A binder at this site has to grip a surface where nonpolar side chains lie among hydroxyl and charged groups, covering the former without stranding the latter away from water. The target is a multi-ubiquitin domain-containing protein from Actinomycetes, possibly a single domain of it, and the binder is an antibody Fv.

Target sequence: MSAIHTSADIDDPSGRHPGEQRTEFVFDVDGTTYEHNHPTITGAEIMAIAGISSSNGLIQILPDGTRKTIAPDETVHLVPGAQFKRRPRFKRG

Starting design: VH: EVQLLESGGGLVQPGGSLRLSCAVSGISLSKNSMNWVRQAPGKGLEWIGIIFVHDLTFYATWAKGRFTISRDNSKNTVYLQMNSLRAEDTAVYYCARPGFSLGSIFGFGLWGQGTLVTVSS VL: DIQMTQSPSSVSASVGDRVTITCQSSPSVDDDDLSWYQQKPGKAPKLLIYEADNLQSGVPSRFSGSGSGTDFTLTISSLQPEDFATYYCGGDQYPPVQMTFGGGTKVEIK

Predicted complex (target, then binder):
Amino acid sequence: MSAIHTSADIDDPSGRHPGEQRTEFVFDVDGTTYEHNHPTITGAEIMAIAGISSSNGLIQILPDGTRKTIAPDETVHLVPGAQFKRRPRFKRG
Amino acid sequence: EVQLLESGGGLVQPGGSLRLSCAVSGISLSKNSMNWVRQAPGKGLEWIGIIFVHDLTFYATWAKGRFTISRDNSKNTVYLQMNSLRAEDTAVYYCARPGFSLGSIFGFGLWGQGTLVTVSS
Amino acid sequence: DIQMTQSPSSVSASVGDRVTITCQSSPSVDDDDLSWYQQKPGKAPKLLIYEADNLQSGVPSRFSGSGSGTDFTLTISSLQPEDFATYYCGGDQYPPVQMTFGGGTKVEIK
């Protein structure tokens, strides 16, 4: 028996195969959907996946419409509907 | 005080393998990327690759397939696995990362001392 | 992949001289995410400038960076004895995430 079984698999007996359970997490950046294999992700990882320079910066759009700046080292929990966008840039002139 | 310390360098024959370690003290790796950079004797700096907190990795084109970066949070350590080594891989290997106040992942404000790898028959 | 062409490869200068080192990228460096480093023999590199023109904490004000896009410059306004070293630029590209260093510029005493 493979050692991929966990206590969480036992706690979910609703017909899923133990040890084959996989959880994919999704998030949107500027309208493009990305997948991630952990419930958490850092700002730097979001930017790297989406091709955004860390010096540009990242914003999360919260469900109530407010915007939160996400630091590169900040850990974000990926809840359904997580949405991000690159930080708007103001060029000189 | 944050410190990076590379280890595991030494003499290895061509075709051999070696794993380097970058031990981190003063902070947890839970929030930080880490890079590997090398420098052949008398030559310039060469970026190898980066690993992020959740094991997402990127490599220089020349390093893909031969070099692998991994990490172990319980040991607060990042690793560089080098396979199929050649004479041109002879270099000092550094781990490096941004300082705490930077928004950029490539403004390397913190470096280890380096560990020397010599690939020679 | 980013190509970083650094010039000159070496420069011979006297204390008090103004020294200018250039770094040219192909393709351009996005968001001016280009850094400058100083390295002395037997030591790890030391960050001087990040994001093209921001002076790292603890670095003397005689160092400055400028440029954008493809052309970047490190200037030492009045060279001091401790500035004899090798200097590197480093810039990034996305996607995929990549970083490239320039070939280095050795600043030697005349």

All structures and outcomes here come from prediction, not measurement. The prefixes H: and L: mark the antibody's heavy and light chains, target residues have no prefix, and numbering is sequential along each chain. The starting design cannot be placed reliably on the target.

The first design makes L:p.Asp31Asn in CDR-L1 and is predicted to improve binding. The antibody now takes a defined position, with L:Asn31 against Asn56. The substitution removes a negative charge while preserving size, which may help a loop crowded with aspartates, although there are no earlier contacts to compare. It is carried forward.

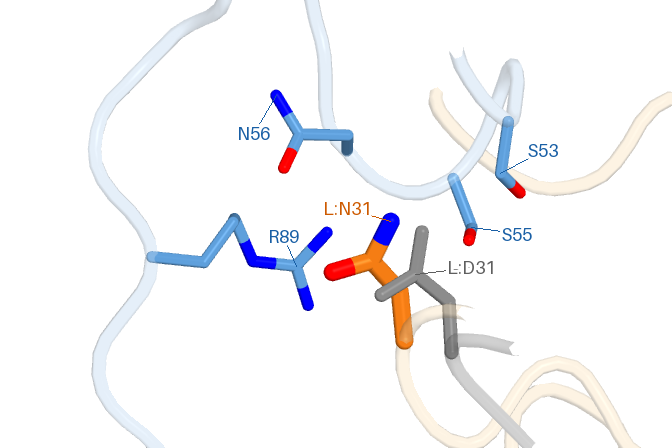
L:p.Asp31Asn with Ser53, Ser55, Asn56 and Arg89, showing the old side chain in gray, the new one in orange and target residues in blue. Here and below, any dashes link polar atoms that lie close in one sampled model; the text goes by what most predictions agree on, which may be fewer bonds.

With L:p.Asn31Asp and L:p.Gln93Pro, the modelled interface deteriorates sharply. L:Asn31 had rested on Asn56, while L:Gln93 in CDR-L3 had no lasting contact, and now the whole placement is uncertain. Restoring the starting aspartate could account for this, but proline may also distort CDR-L3. Neither substitution is kept.

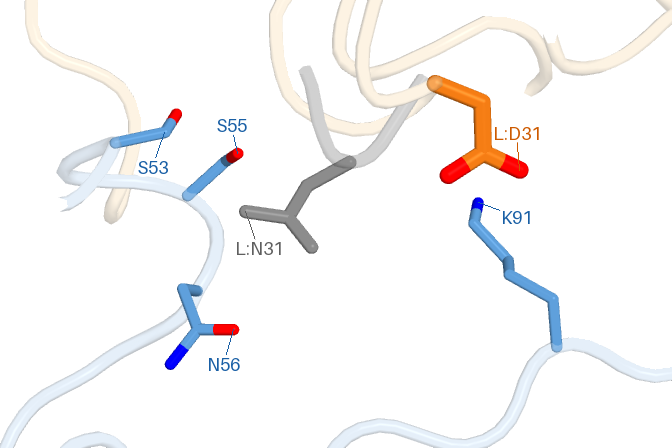
L:p.Asn31Asp, overlaid on the earlier design's pose, with Ser53, Ser55, Asn56 and Lys91.

Combining H:p.Leu56Phe, H:p.Phe100His and L:p.Asp33Asn is predicted to impair binding. In the best design so far, H:Leu56 in CDR-H2 meets Ile49, L:Asp33 in CDR-L1 meets Ser55, and H:Phe100 in CDR-H3 has no consistent partner. The variant has no dependable placement, so the effects of added bulk, a more polar ring and lost charge cannot be separated. All three are dropped.

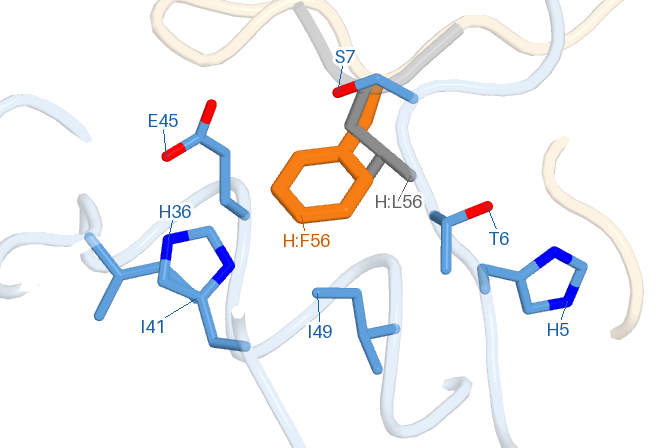
H:p.Leu56Phe with target residues including His36, Ile41, Glu45 and Ile49.

L:p.Tyr94Met, alone in CDR-L3, is predicted to impair binding severely. The tyrosine lies across Gly51, Ile52 and Ser53, whereas methionine leaves the complex poorly defined. A flat ring probably covers this target loop better than a flexible chain, especially where glycine leaves the backbone accessible. Tyrosine stays.

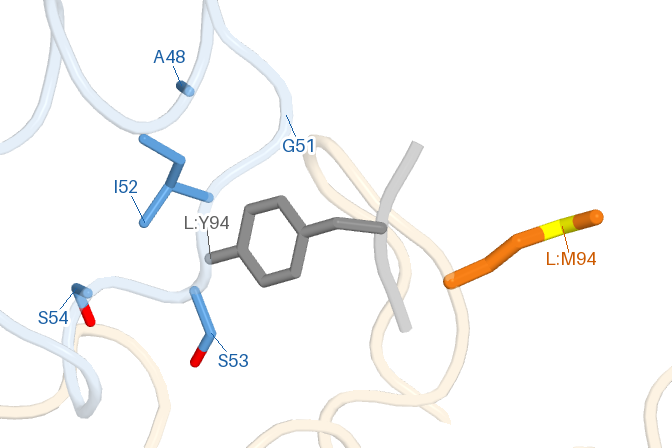
L:p.Tyr94Met, overlaid on the earlier design's pose, with Ala48, Gly51, Ile52 and Ser53.

L:p.Asp33Glu leaves predicted binding essentially unchanged. Aspartate simply rests against Ser55. The longer glutamate keeps that contact and hydrogen-bonds to Ser53, Ser55 and the backbone of Ser54 and Ser55. L:Asn31 also gains a hydrogen bond to Ser53, and H:Leu56 reaches Glu45. The new bonds may only repay the cost of taking a flexible, charged group out of water. Aspartate is retained.

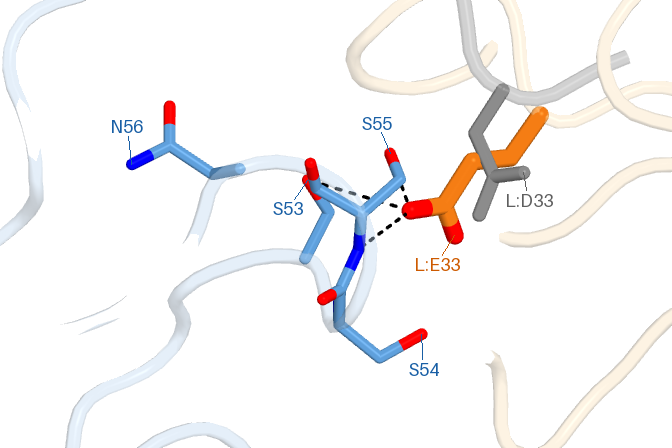
L:p.Asp33Glu with Ser53, Ser54, Ser55 and Asn56.

H:p.Ser101Gly and H:p.Gly103Ser together move a glycine within CDR-H3, and the modelled interface improves greatly. The local contacts do not explain this: H:101 has no persistent partner in either form, and H:103 keeps its backbone hydrogen bond to Ser54. Elsewhere, L:Pro95 settles against Gly51. Relocating the loop's flexible point may favor its bound shape, though neither substitution can be credited alone. Both join the best design so far.

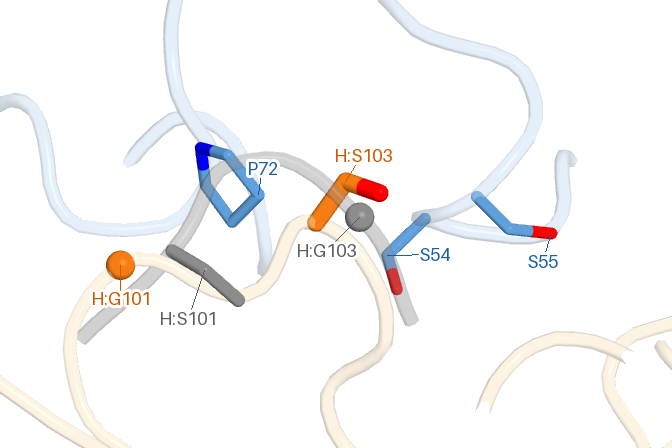
H:p.Ser101Gly and H:p.Gly103Ser with Ser54, Ser55 and Pro72.

On this background, L:p.Asp33Glu is predicted to impair binding. Glutamate again adds hydrogen bonds to Ser53 and Ser55, but L:Asp30 loses Ser53 and L:Pro95 loses Gly51. The longer side chain seems to gain its bonds at the expense of neighboring packing, and it is not kept.

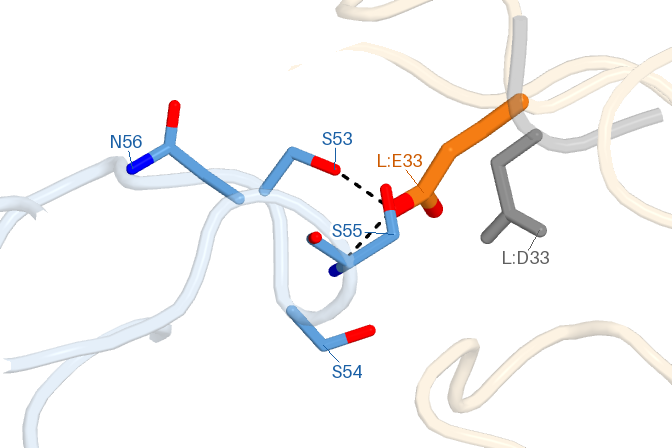
L:p.Asp33Glu with the target segment from Ser53 to Asn56.

When H:p.Leu56Asp, L:p.Asp30Ser and L:p.Tyr94His are made together, the modelled interface deteriorates markedly. Beforehand, H:Leu56 touches Ile49, L:Asp30 touches Ser53, and L:Tyr94 covers Ala48 as well as Gly51 to Ser53. Afterward, no reliable arrangement emerges. A carboxylate beside nonpolar Ile49 is a plausible liability, but any of the three could contribute, and all are discarded.

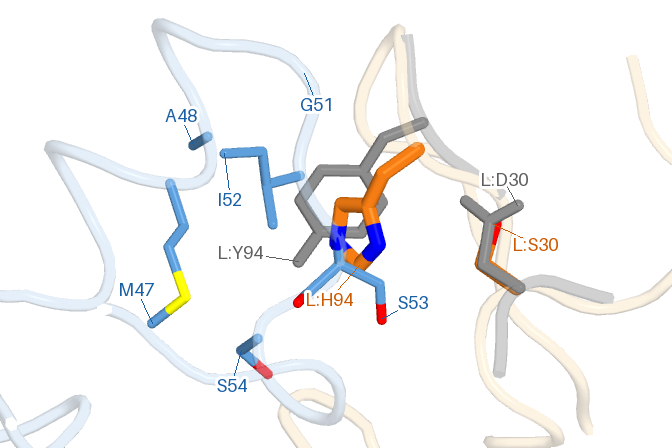
L:p.Tyr94His and L:p.Asp30Ser, overlaid on the earlier design's pose, with Ala48, Gly51, Ile52 and Ser53.

By itself, L:p.Tyr94His is predicted to impair binding. Histidine still lies on Gly51, Ile52 and Ser53, but it no longer reaches Ala48, and L:Pro95 comes away from Gly51. The smaller, more polar ring apparently does only part of tyrosine's job, so tyrosine remains. The loss is milder than in the preceding design, suggesting that at least one of the other substitutions there adds harm.

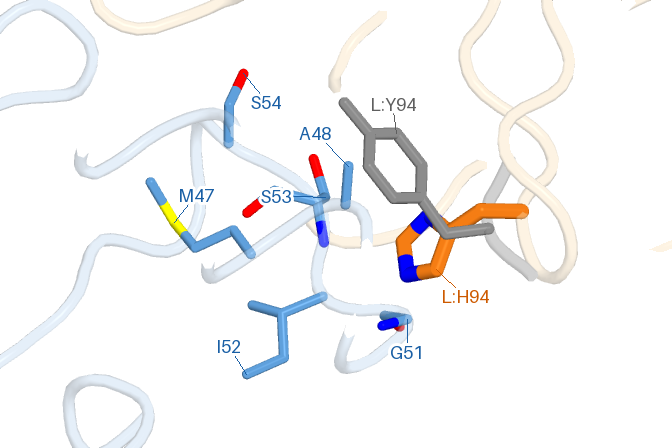
L:p.Tyr94His with Ala48, Gly51, Ile52 and Ser53.

H:p.Ile105Thr in CDR-H3 makes the modelled interface deteriorate steeply. Both residues form a backbone hydrogen bond to Ser54, but threonine trades isoleucine's packing on that serine for a further hydrogen bond. L:Asn31 also gains a bond to Ser55. Nonpolar bulk seems to be worth more here than a hydroxyl, even opposite a polar residue. Isoleucine is kept.

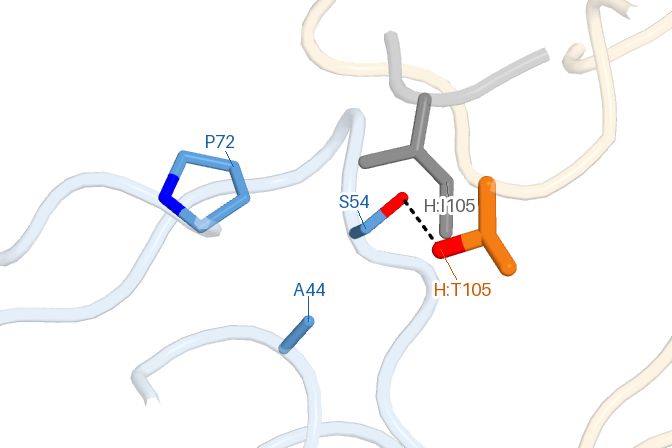
H:p.Ile105Thr with Ala44, Ser54 and Pro72.

The pairing of H:p.Val53Glu with L:p.Tyr94Ser is predicted to impair binding. In CDR-H2, glutamate preserves valine's contact with Thr42 and its backbone hydrogen bond to Glu45, but brings a like charge close to Glu45. Serine holds none of the tyrosine's contacts. Either could hurt, though the lost ring fits the earlier results at L:94. The pair is set aside.

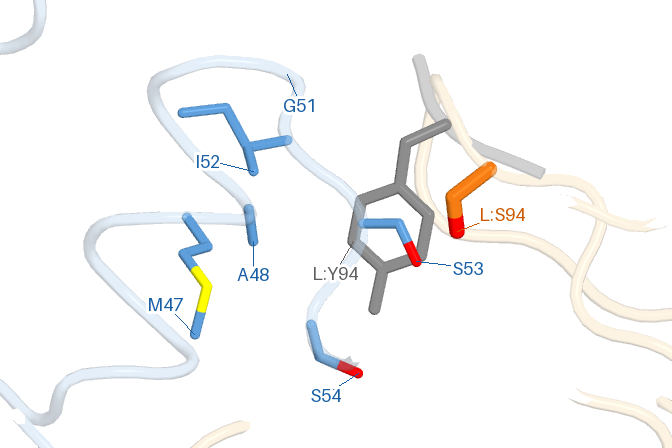
L:p.Tyr94Ser with Ala48, Gly51, Ile52 and Ser53.

With H:p.Ser33Ile, H:p.Val53Glu and L:p.Asn54Thr, the modelled interface improves. H:Ile33 in CDR-H1 just grazes Ala44, where serine had no stable contact, and L:54 in CDR-L2 engages the target in neither form. H:Glu53 stays on Thr42 but loses the backbone hydrogen bond and sits near the charge of Glu45. These contacts do not account for the gain, and no substitution is isolated. All three are carried forward.

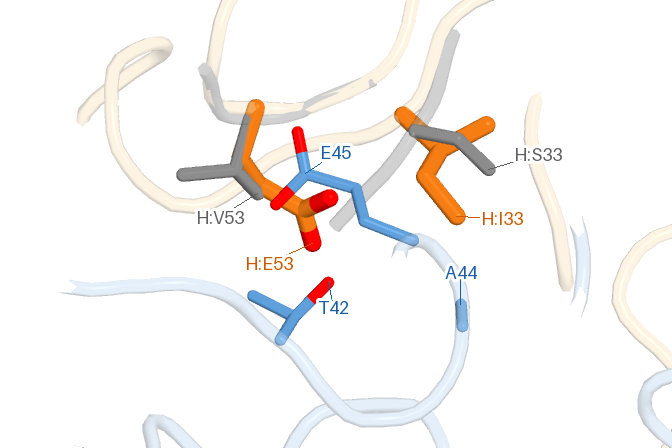
H:p.Val53Glu and H:p.Ser33Ile with Thr42, Ala44 and Glu45.

A design carrying H:p.Ser28Thr, H:p.Phe100Lys and L:p.Asp33Glu is predicted to impair binding. Neither heavy-chain position holds the target before or after. L:Glu33 again bonds to Ser53 and Ser55, while L:Asn31 loses its packing on Ser55 and Asn56. This resembles the earlier glutamate trade-off, although lysine could also disturb CDR-H3. None is retained.

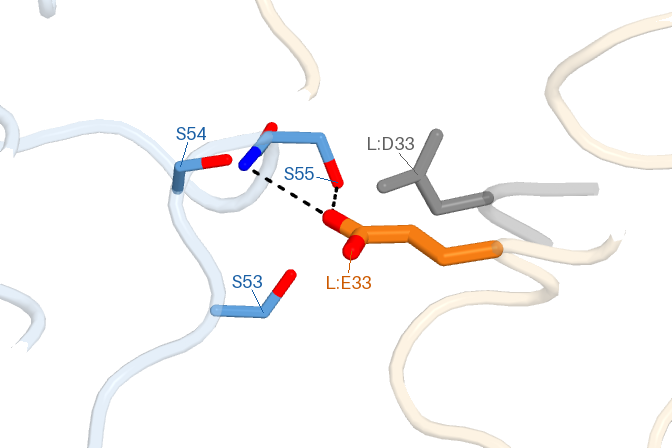
L:p.Asp33Glu with Ser53, Ser54 and Ser55.

H:p.Ser28Thr alone leaves the modelled interface about as good as before. Neither side chain at this CDR-H1 position keeps contact with the target, and L:Asn31 slips off Ser55 without evident cost. The preceding loss therefore more likely comes from H:Lys100, L:Glu33 or both. Serine stays.

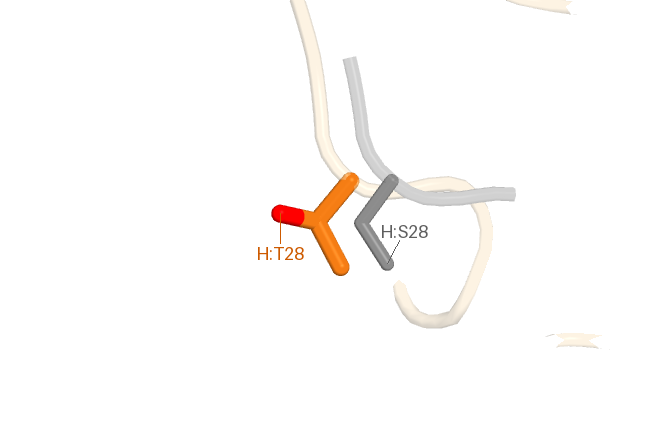
H:p.Ser28Thr, with no target residue near enough to be drawn.

Under L:p.Asp33Glu and L:p.Tyr94Ser, the modelled interface deteriorates. Glutamate stays against Ser55 and adds hydrogen bonds to Ser54 and the Ser55 backbone. However, serine gives up the whole patch that tyrosine covered, and L:Asn31 loses Asn56. The added polar contacts apparently cannot replace that packing, and both substitutions are dropped.

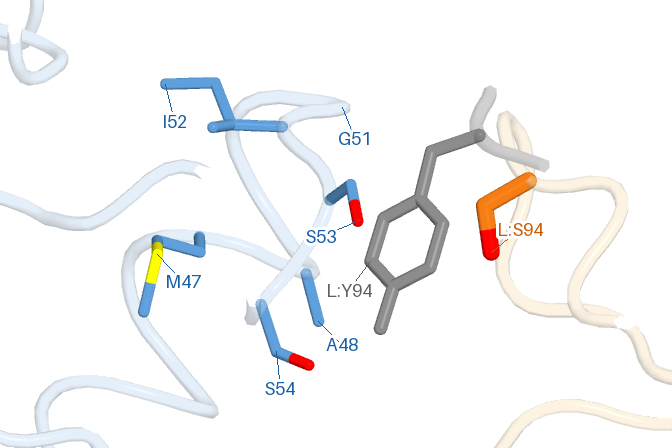
L:p.Tyr94Ser with Met47, Ala48 and the segment from Gly51 to Ser54.

The best design overall carries L:p.Asp31Asn, H:p.Ser101Gly, H:p.Gly103Ser, H:p.Ser33Ile, H:p.Val53Glu and L:p.Asn54Thr. Its interface is modelled with confidence, and its predicted binding is far better than that of the starting design.

Final design: VH: EVQLLESGGGLVQPGGSLRLSCAVSGISLSKNIMNWVRQAPGKGLEWIGIIFEHDLTFYATWAKGRFTISRDNSKNTVYLQMNSLRAEDTAVYYCARPGFGLSSIFGFGLWGQGTLVTVSS VL: DIQMTQSPSSVSASVGDRVTITCQSSPSVDNDDLSWYQQKPGKAPKLLIYEADTLQSGVPSRFSGSGSGTDFTLTISSLQPEDFATYYCGGDQYPPVQMTFGGGTKVEIK

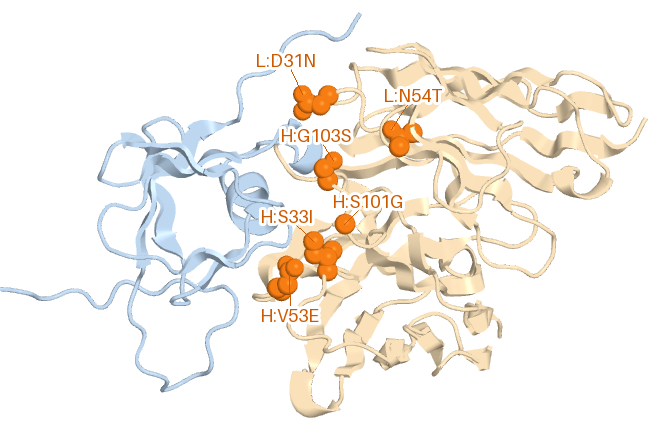
The whole final complex, with the target in pale blue, the binder in pale orange and the side chains that differ from the start as orange spheres.

The predictions favor aromatic and aliphatic side chains over the target's Ala44 to Ile49 helix and the residues that follow it. The clearest preferences are a large ring at L:94, spanning Ala48 and Gly51 to Ser53, and nonpolar bulk at H:105 against Ser54. H:Phe52, H:Leu56, H:Phe58 and L:Val97 cover the helix, and L:Pro95 meets Gly51. H:His54 hydrogen-bonds to Thr40 and Glu45, and L:Asp92 to Ser53, although these supporting roles rest on modelled contacts rather than isolated substitutions.

Near Ser55 and Asn56, the predictions prefer neutral asparagine at L:31 and the shorter aspartate at L:33. They also favor H:Gly101 with H:Ser103 as a pair, and H:Ile33, H:Glu53 and L:Thr54 as a group. They weigh against shrinking L:Tyr94, returning a negative charge to L:31, and adding hydrogen bonds to the target's serines at the price of existing packing.